Biochemist: A tryptophan sits on a strand of our target, beside a helix bearing a tyrosine and an isoleucine. The protein is a virulence factor domain-containing protein from Actinomycetota, and its partner is a 67-residue helical minibinder.

The target: MSRRRSRTPGITTIYWRDIPAQITATTDNGHNEKIMLHPRFQHAIDRAAHVAGLTETHKYIEQWRRVTTAVEGDTVAAAQSTADGIHSQYEKNRLEALVANGGLEPHKQPQPHNEKEPQHND

The starting binder: PSVAERVMQATLAEALKRVTPSELDDFESIAGMALNFLARPNGLTDAERRNAESRVLARLREKVRQQ

Co-folded model of the target and the binder:
């Protein structure tokens, strides 16, 4: 007996802080297909974790987050298109900026769970 | 504890805090990516990493199912 998990058809993009790593397509039948991004993203995540000092297992894992978008039609095709767009938008300079800022976009500050970032500048 | 055990415990703690069993696949992916991140500094071969990953994923599925 297969164990099928039911959820809304669509795609889920998985990020470490603000760096994308994977897209999962969920079909109408409830099947999940994973689309991995180019290895540079995992390399950037690894580097960003060291910059941020988030290398202990639990600290590293709690930074992962998920963003889900409902998609009608071919979710695998939508996930591939999203991956292609991510590859185009996250070129080397953008990834280096994310790494230098600990995995965060320059205008974003970590707030949940009391991150100890001394970012109180006006 | 081994790197695989640490990843399993941390991923399970996150999964049990805020997700339903229907979202387990996302945490399985997170555990796999965390194991990749941690395996190279701990000297695991690719085969050892895959074996550790299989055990972590099986354990996560078991624990979430028991909810």
């Amino acid at each position: 007996m297969s164990r099928r998990r039911s959820r809304t058809p669509g795609i889920t993009t998985i990020y470490w802080r603000d760096i994308p790593a994977q897209i999962t397509a969920t079909t109408d039948n409830g099947h999940n297909e994973k689309i991995m991004l180019h290895p540079r993203f995992q390399h950037a995540i690894d580097r960003a974790a060291h910059v941020a000092g988030l290398t202990e297992t639990h600290k590293y894992i709690e930074q992962w987050r998920r963003v889900t978008t409902a998609v009608e039609g071919d979710t695998v095709a939508a996930a591939q298109s999203t991956a292609d767009g991510i590859h185009s938008q996250y070129e080397k300079n953008r990834l280096e900026a994310l790494v230098a800022n600990g995995g965060l976009e320059p205008h974003k500050q970590p707030q949940p769970h009391n991150e100890k970032e001394p970012q109180h500048n006006d | 504890p081994s790197v695989a055990e640490r990843v399993m415990q941390a991923t399970l703690a996150e999964a049990l805090k805020r997700v339903t069993p229907s979202e387990l696949d996302d945490f399985e992916s997170i555990a796999g990516m965390a194991l990749n991140f941690l395996a190279r500094p701990n000297g695991l071969t690719d085969a050892e990493r895959r074996n550790a990953e299989s055990r972590v994923l099986a354990r996560l599925r078991e624990k979430v199912r028991q909810q």

Structural biologist: Every structure and binding effect here is predicted, and none is an experimental result. The binder's second helix lies across target Trp64, Tyr60 and Ile61, while its first helix reaches target Thr57.

Biochemist: Binder Met33, in the second helix, rests against target Gln22 and Trp64. Is M33I deleterious to binding?

Structural biologist: Yes, severely so in the prediction, and the starting design remains the incumbent. No reliable bound arrangement emerges, so there are no contacts to explain the loss.

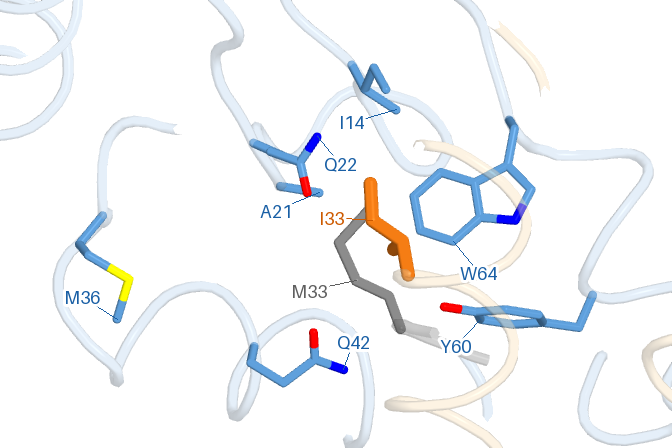
M33I near target Gln22 and Trp64, with the old side chain gray, the new one orange and target residues blue. These views use one predicted model apiece and draw its polar contacts as dashes; the text goes by what most predictions agree on, which may be fewer bonds.

Biochemist: Next door, binder Ala34 touches target Tyr60 and Ile61. Evaluate the effect of A34Y on affinity.

Structural biologist: Predicted affinity falls sharply, and the binder cannot be placed with confidence. A phenol ring probably needs more room than this methyl group's niche offers.

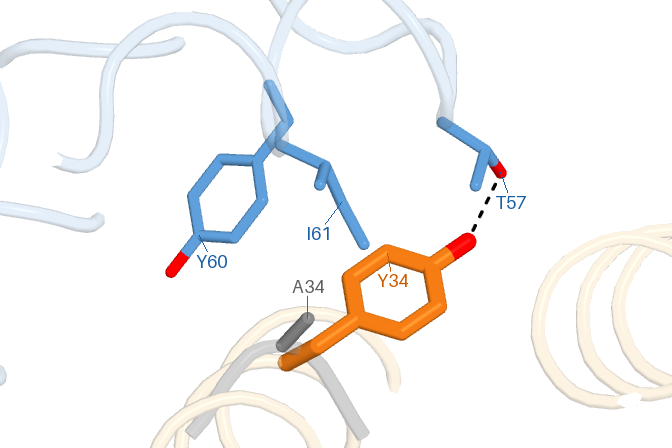
A34Y beside target Thr57, Tyr60 and Ile61.

Biochemist: Rate S22G+L38F: helps, hurts, or neutral? The binder's loop residue Ser22 grazes target Arg5 and Arg7, and its second-helix Leu38 meets target Thr57.

Structural biologist: It helps predicted binding, and both mutations are kept. Gly22 only brushes target Arg7, whereas Phe38 spreads over target Thr55, Thr57 and Tyr60. Binder Glu14 also gains target Ile61. The broader aromatic surface is the likelier cause, though the pair leaves that unproven.

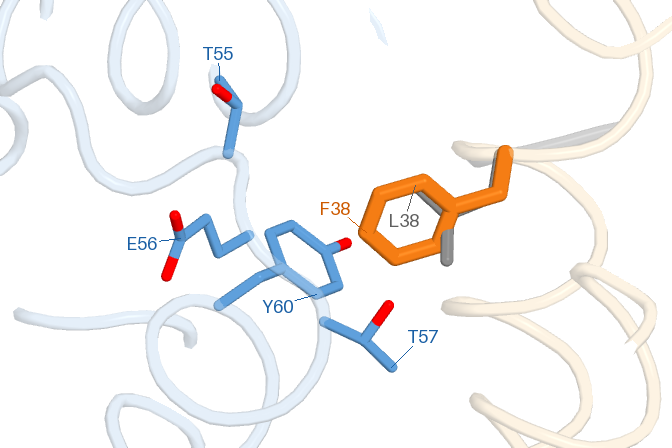
L38F among target Thr55, Thr57 and Tyr60.

Biochemist: Binder Glu14, on the first helix, lies against target Ile61 and the similarly charged Glu62, while binder Ala34 faces target Tyr60 and Ile61. Is E14D+A34I deleterious?

Structural biologist: Yes, it is predicted to bind less well than the incumbent. The binder shifts: Asp14 meets target Thr57, Ile34 retains only target Ile61, and binder Arg6 and Ala10 lose their hold. Extra bulk at 34 may displace the helix, but the shorter acid could contribute.

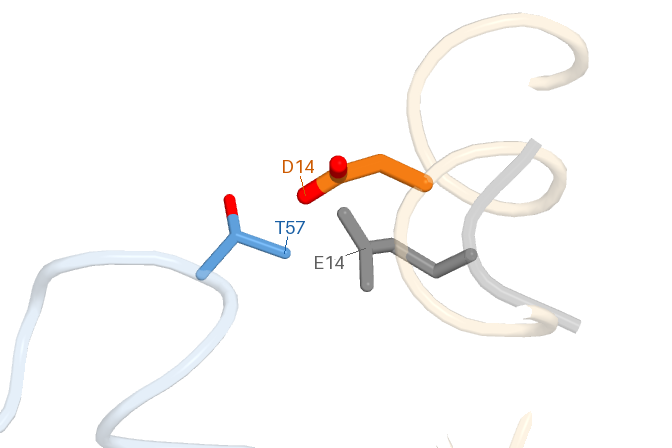
E14D near target Thr57, with the old binder laid onto the new pose.

Biochemist: Binder Ser29, in the second helix, hydrogen-bonds to target Gln22, and its third-helix Arg65 has no lasting partner on the target. What does S29N+R65S do to affinity?

Structural biologist: Computed affinity decreases. Asn29 bonds to target Gln22 and Lys34, Ser65 stays unengaged, and binder Ala10 leaves target His58. These contacts do not readily explain the decline.

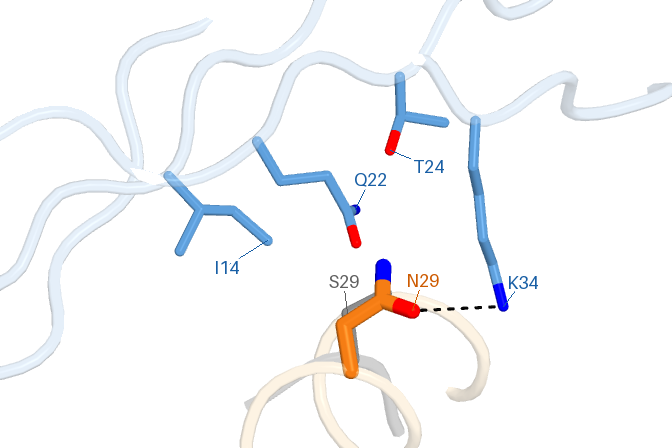
S29N beside target Gln22 and Lys34.

Biochemist: Binder Pro41, at the end of the second helix, makes no consistent contact with the target. How do you rate P41E?

Structural biologist: It helps greatly in the model and joins the incumbent. Glu41 hydrogen-bonds to target His50. The first helix also resettles, with binder Arg18 reaching target Ile61 and binder Glu14 escaping the like charge of target Glu62. A carboxylate suits histidine, and removing proline may also steady the helix.

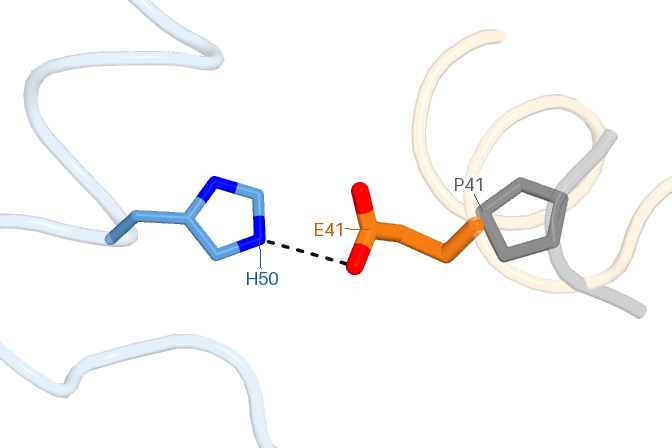
P41E next to target His50.

Biochemist: Is F27M+M33I deleterious? In the binder's second helix, Phe27 has no stable target contact, and Met33 now rests on target Ala21 and Trp64.

Structural biologist: No, it is predicted to be advantageous, and both mutations carry forward. Ile33 fits against target Gln42 and Trp64, Met27 stays off the target, and binder Ile30 loses target Ile14. Since M33I fared badly in the starting design, its effect seems to depend on context, whether Met27 or the mutations adopted earlier.

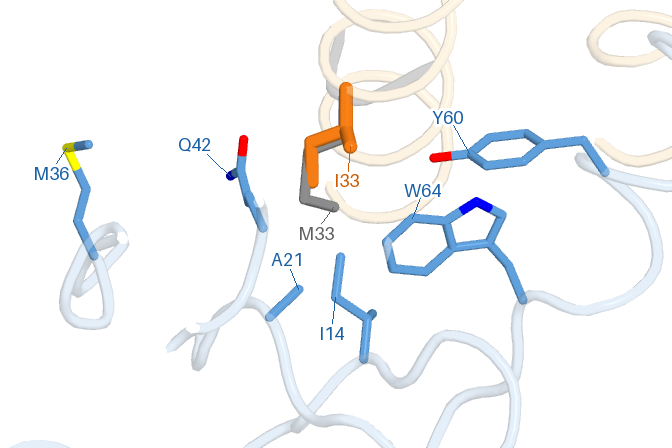
M33I among target Ala21, Gln42 and Trp64.

Biochemist: Binder Asp25, early in the second helix, hydrogen-bonds to target Asn32, and binder Phe38 covers target Thr57, Tyr60 and Ile61. Evaluate D25E+F38Y.

Structural biologist: There is no discernible effect on predicted affinity, so the incumbent stays. Glu25 touches target Asn32 and Lys34 without the hydrogen bond. Tyr38 bonds to the target backbone at Thr55 and Thr57 but leaves Ile61. The new bonds may only repay the cost of stripping water from the hydroxyl.

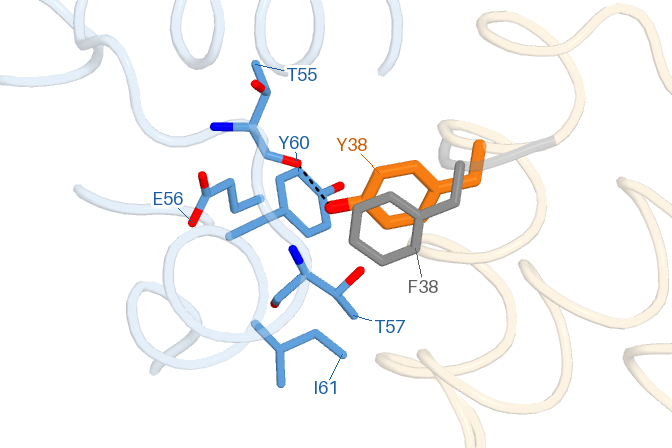
F38Y near target Thr55, Thr57, Tyr60 and Ile61.

Biochemist: The binder's first-helix Arg18 leans on target Ile61 and Glu62, and its Ile33 on target Gln42 and Trp64. Does R18L+I33V help, hurt, or neither?

Structural biologist: It hurts modelled binding badly. Leu18 scarcely reaches target Ile61, while Val33 keeps both partners with one carbon fewer. Shorter side chains probably loosen the packing, and a positive charge near target Glu62 disappears, but the two effects cannot be separated.

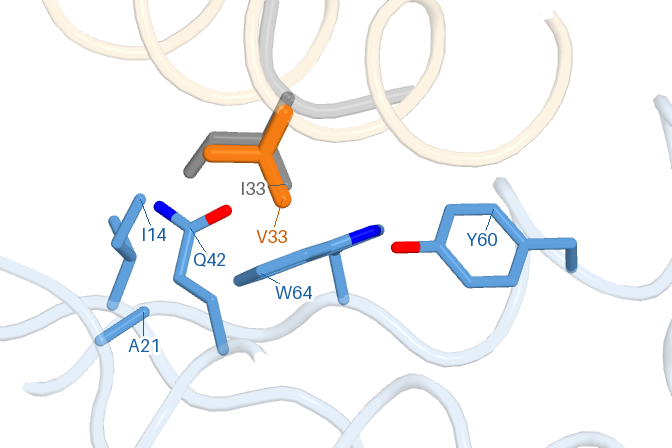
I33V beside target Gln42 and Trp64.

Biochemist: Is A10Q+A34Q deleterious? Binder Ala10, in the first helix, touches target Thr57, and binder Ala34 still adjoins target Tyr60 and Ile61.

Structural biologist: Yes, strongly, by prediction. Gln10 hydrogen-bonds to target Thr57 and Gln34 keeps the same neighbours, while binder Arg18 loses target Glu62. I suspect a long polar side chain is ill suited to the snug, greasy spot at 34, although Gln10 may share the blame.

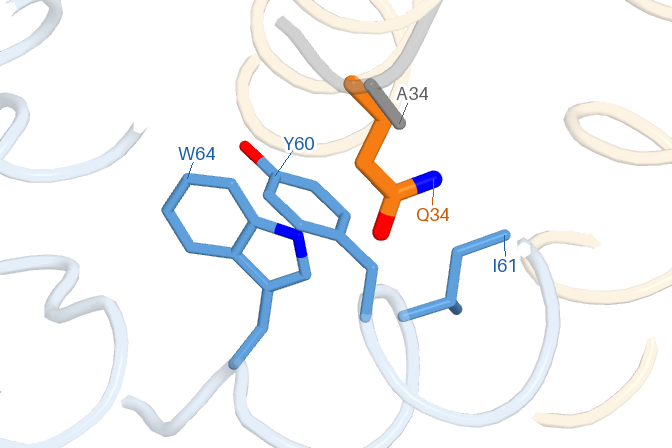
A34Q among target Tyr60, Ile61 and Trp64.

Biochemist: The binder's loop residue Glu23 forms a salt bridge with target Arg66, and its Asp25 bonds to target Asn32. How does E23G+D25E affect affinity?

Structural biologist: Expected affinity hardly moves, and neither mutation is adopted. Gly23 gives up the bridge, while Glu25 preserves the bond to target Asn32. That bridge may be dispensable because binder Asp26 also pairs with target Arg66.

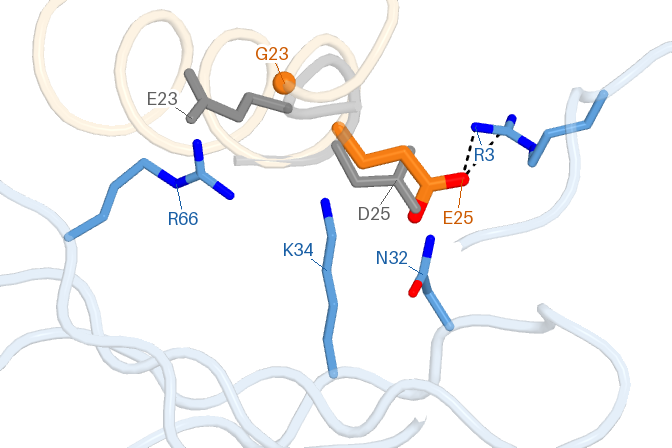
E23G+D25E near target Asn32, Lys34 and Arg66.

Biochemist: Rate T11Q+F37L. The binder's first-helix Thr11 skims target Thr57 and Ile61, and its second-helix Phe37 nestles among target Asp46, His50, Thr55 and Tyr60.

Structural biologist: It hurts a great deal in the prediction, which yields no dependable complex. Leucine plausibly cannot fill the space the ring occupies, but an effect of Gln11 cannot be excluded.

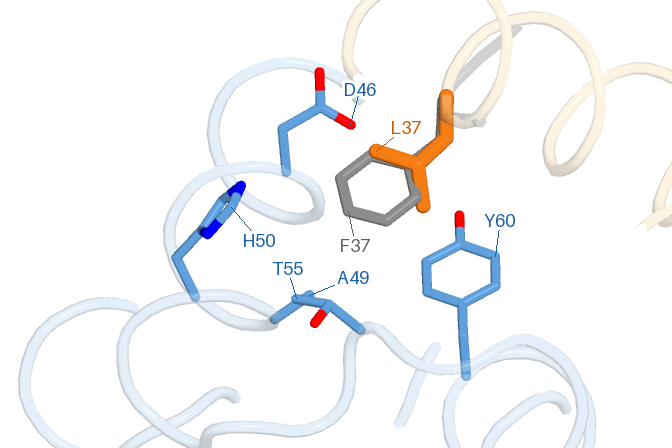
F37L among target Asp46, His50, Thr55 and Tyr60, with the variant laid onto the earlier design's pose.

Biochemist: Binder Ile30, in the second helix, sits on target Trp64, while binder Thr11 lightly touches target Thr57 and Ile61. Is T11Y+I30Y deleterious?

Structural biologist: Yes, the computed loss is large. Tyr11 reaches target Ile61, as does binder Met27, and Tyr30 covers target Ile14 and Trp64. However, binder Arg18 comes off target Ile61 and Glu62, and binder Glu23 loses its packing against target Arg66. The rings may make their contacts by displacing more useful ones.

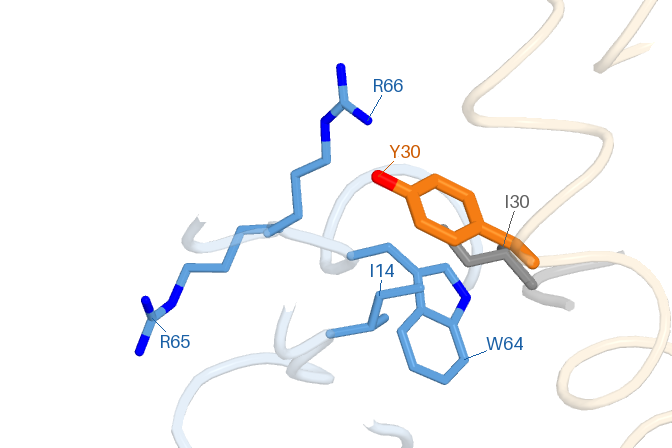
I30Y beside target Ile14, Trp64 and Arg66.

Biochemist: Evaluate A34T+F37Y. Binder Ala34 abuts target Tyr60 and Ile61, and binder Phe37 contacts target Asp46, His50, Thr55 and Tyr60.

Structural biologist: Predicted affinity is about the same, leaving the incumbent in place. Thr34 touches target Tyr60 and hydrogen-bonds to Trp64, while Tyr37 keeps target Asp46 and Tyr60. The pair is presumably tolerated because 34 stays fairly small and 37 stays aromatic.

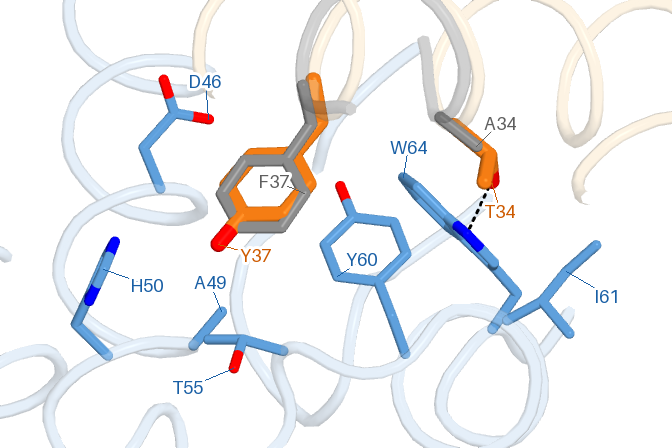
A34T+F37Y among target Asp46, His50, Tyr60 and Trp64.

Biochemist: Binder Glu14 now lies along target His58 and Ile61, and binder Ile33 against target Gln42 and Trp64. Is E14A+I33M helpful, harmful, or neutral?

Structural biologist: Harmful, according to the model. Ala14 keeps both neighbours and Met33 adds target Ala21. Binder Arg18 trades its packing on target Ile61 and Glu62 for hydrogen bonds to the target backbone at Ile61 and Trp64. That may be a poor exchange, but the contacts give no clear cause.

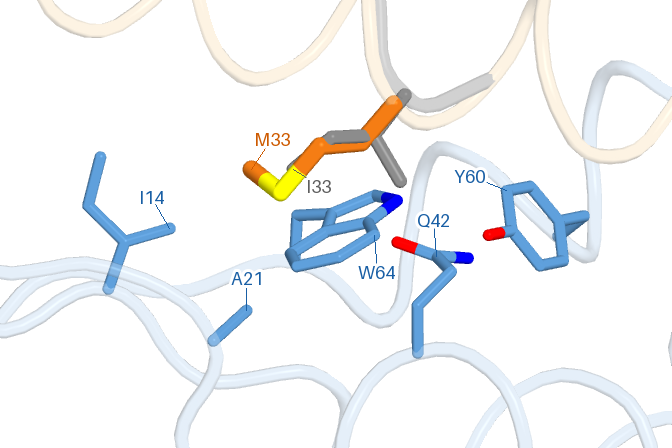
I33M near target Ala21, Gln42 and Trp64.

Biochemist: Is A10L+I33Y deleterious, given that binder Ala10 meets target Thr57 and binder Ile33 meets target Gln42 and Trp64?

Structural biologist: No, it is predicted to be neutral, and the incumbent stands. Leu10 stays on target Thr57. Tyr33 adds target Ile14, Ala21 and Gln22, bonding to the backbone of that alanine. There appears to be room for a ring here, though the wider contact brings this pair no net gain.

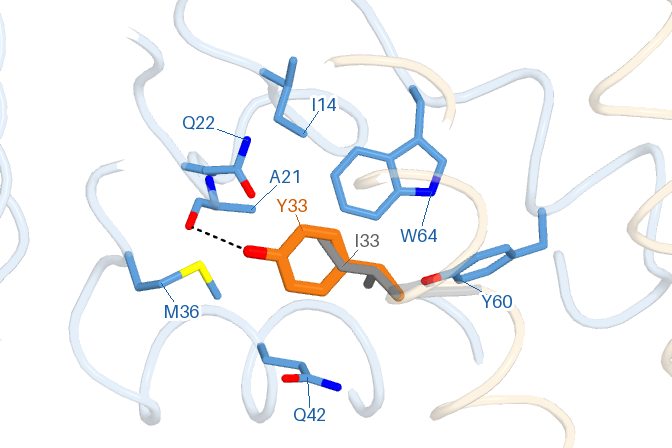
I33Y among target Ile14, Ala21, Gln22, Gln42 and Trp64.

Biochemist: Gly22, in the binder's loop, has no persistent target contact. What is the effect of G22D on affinity?

Structural biologist: None is discernible in the prediction, so glycine stays. Asp22 makes a backbone hydrogen bond with target Arg7, perhaps too peripheral to matter.

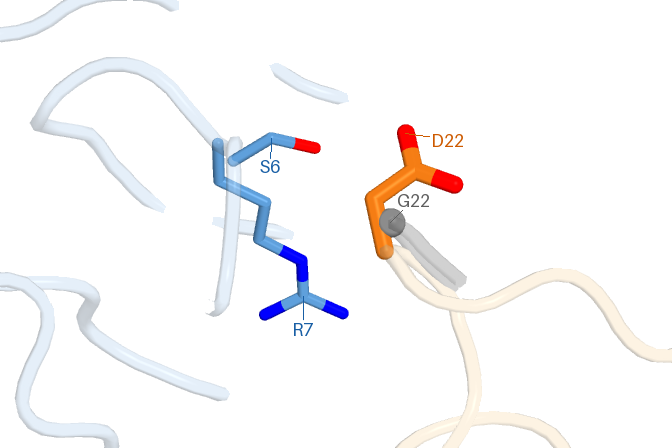
G22D beside target Ser6 and Arg7.

Biochemist: Which design comes out best overall?

Structural biologist: The one carrying S22G+F27M+M33I+L38F+P41E. It is predicted to bind far better than the start, with a confidently modelled interface.

Its sequence: PSVAERVMQATLAEALKRVTPGELDDMESIAGIALNFFARENGLTDAERRNAESRVLARLREKVRQQ

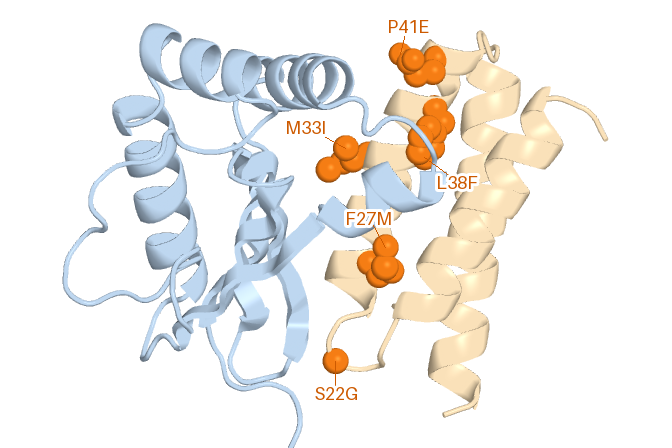
The whole final complex, with the target pale blue, the binder pale orange and side chains that differ from the start as orange spheres.

Biochemist: So what does this target want from a binder?

Structural biologist: The predictions favor a hydrophobic helix face over target Tyr60, Ile61 and Trp64. On the binder, that means isoleucine at 30, a small residue at 34, and aromatic rings at 37 and 38. Position 33 depends on its surroundings: isoleucine serves in the best design, where tyrosine also seems tolerated. The clearest single gain comes from replacing proline with glutamate at 41, opposite target His50.

Around that core, the favored design keeps Arg18 against target Ile61 and Glu62, Ser29 bonded to target Gln22 and Lys34, and salt bridges from Asp26 to target Arg66 and from Arg40 to target Asp46.

The predictions argue against bulk at binder position 34. Less certainly, because the mutations come in pairs, they disfavor losing the ring at 37, shortening 18 and 33, or putting tyrosines at 11 and 30. Extra hydrogen bonds often bring no predicted gain, so fit deserves attention first.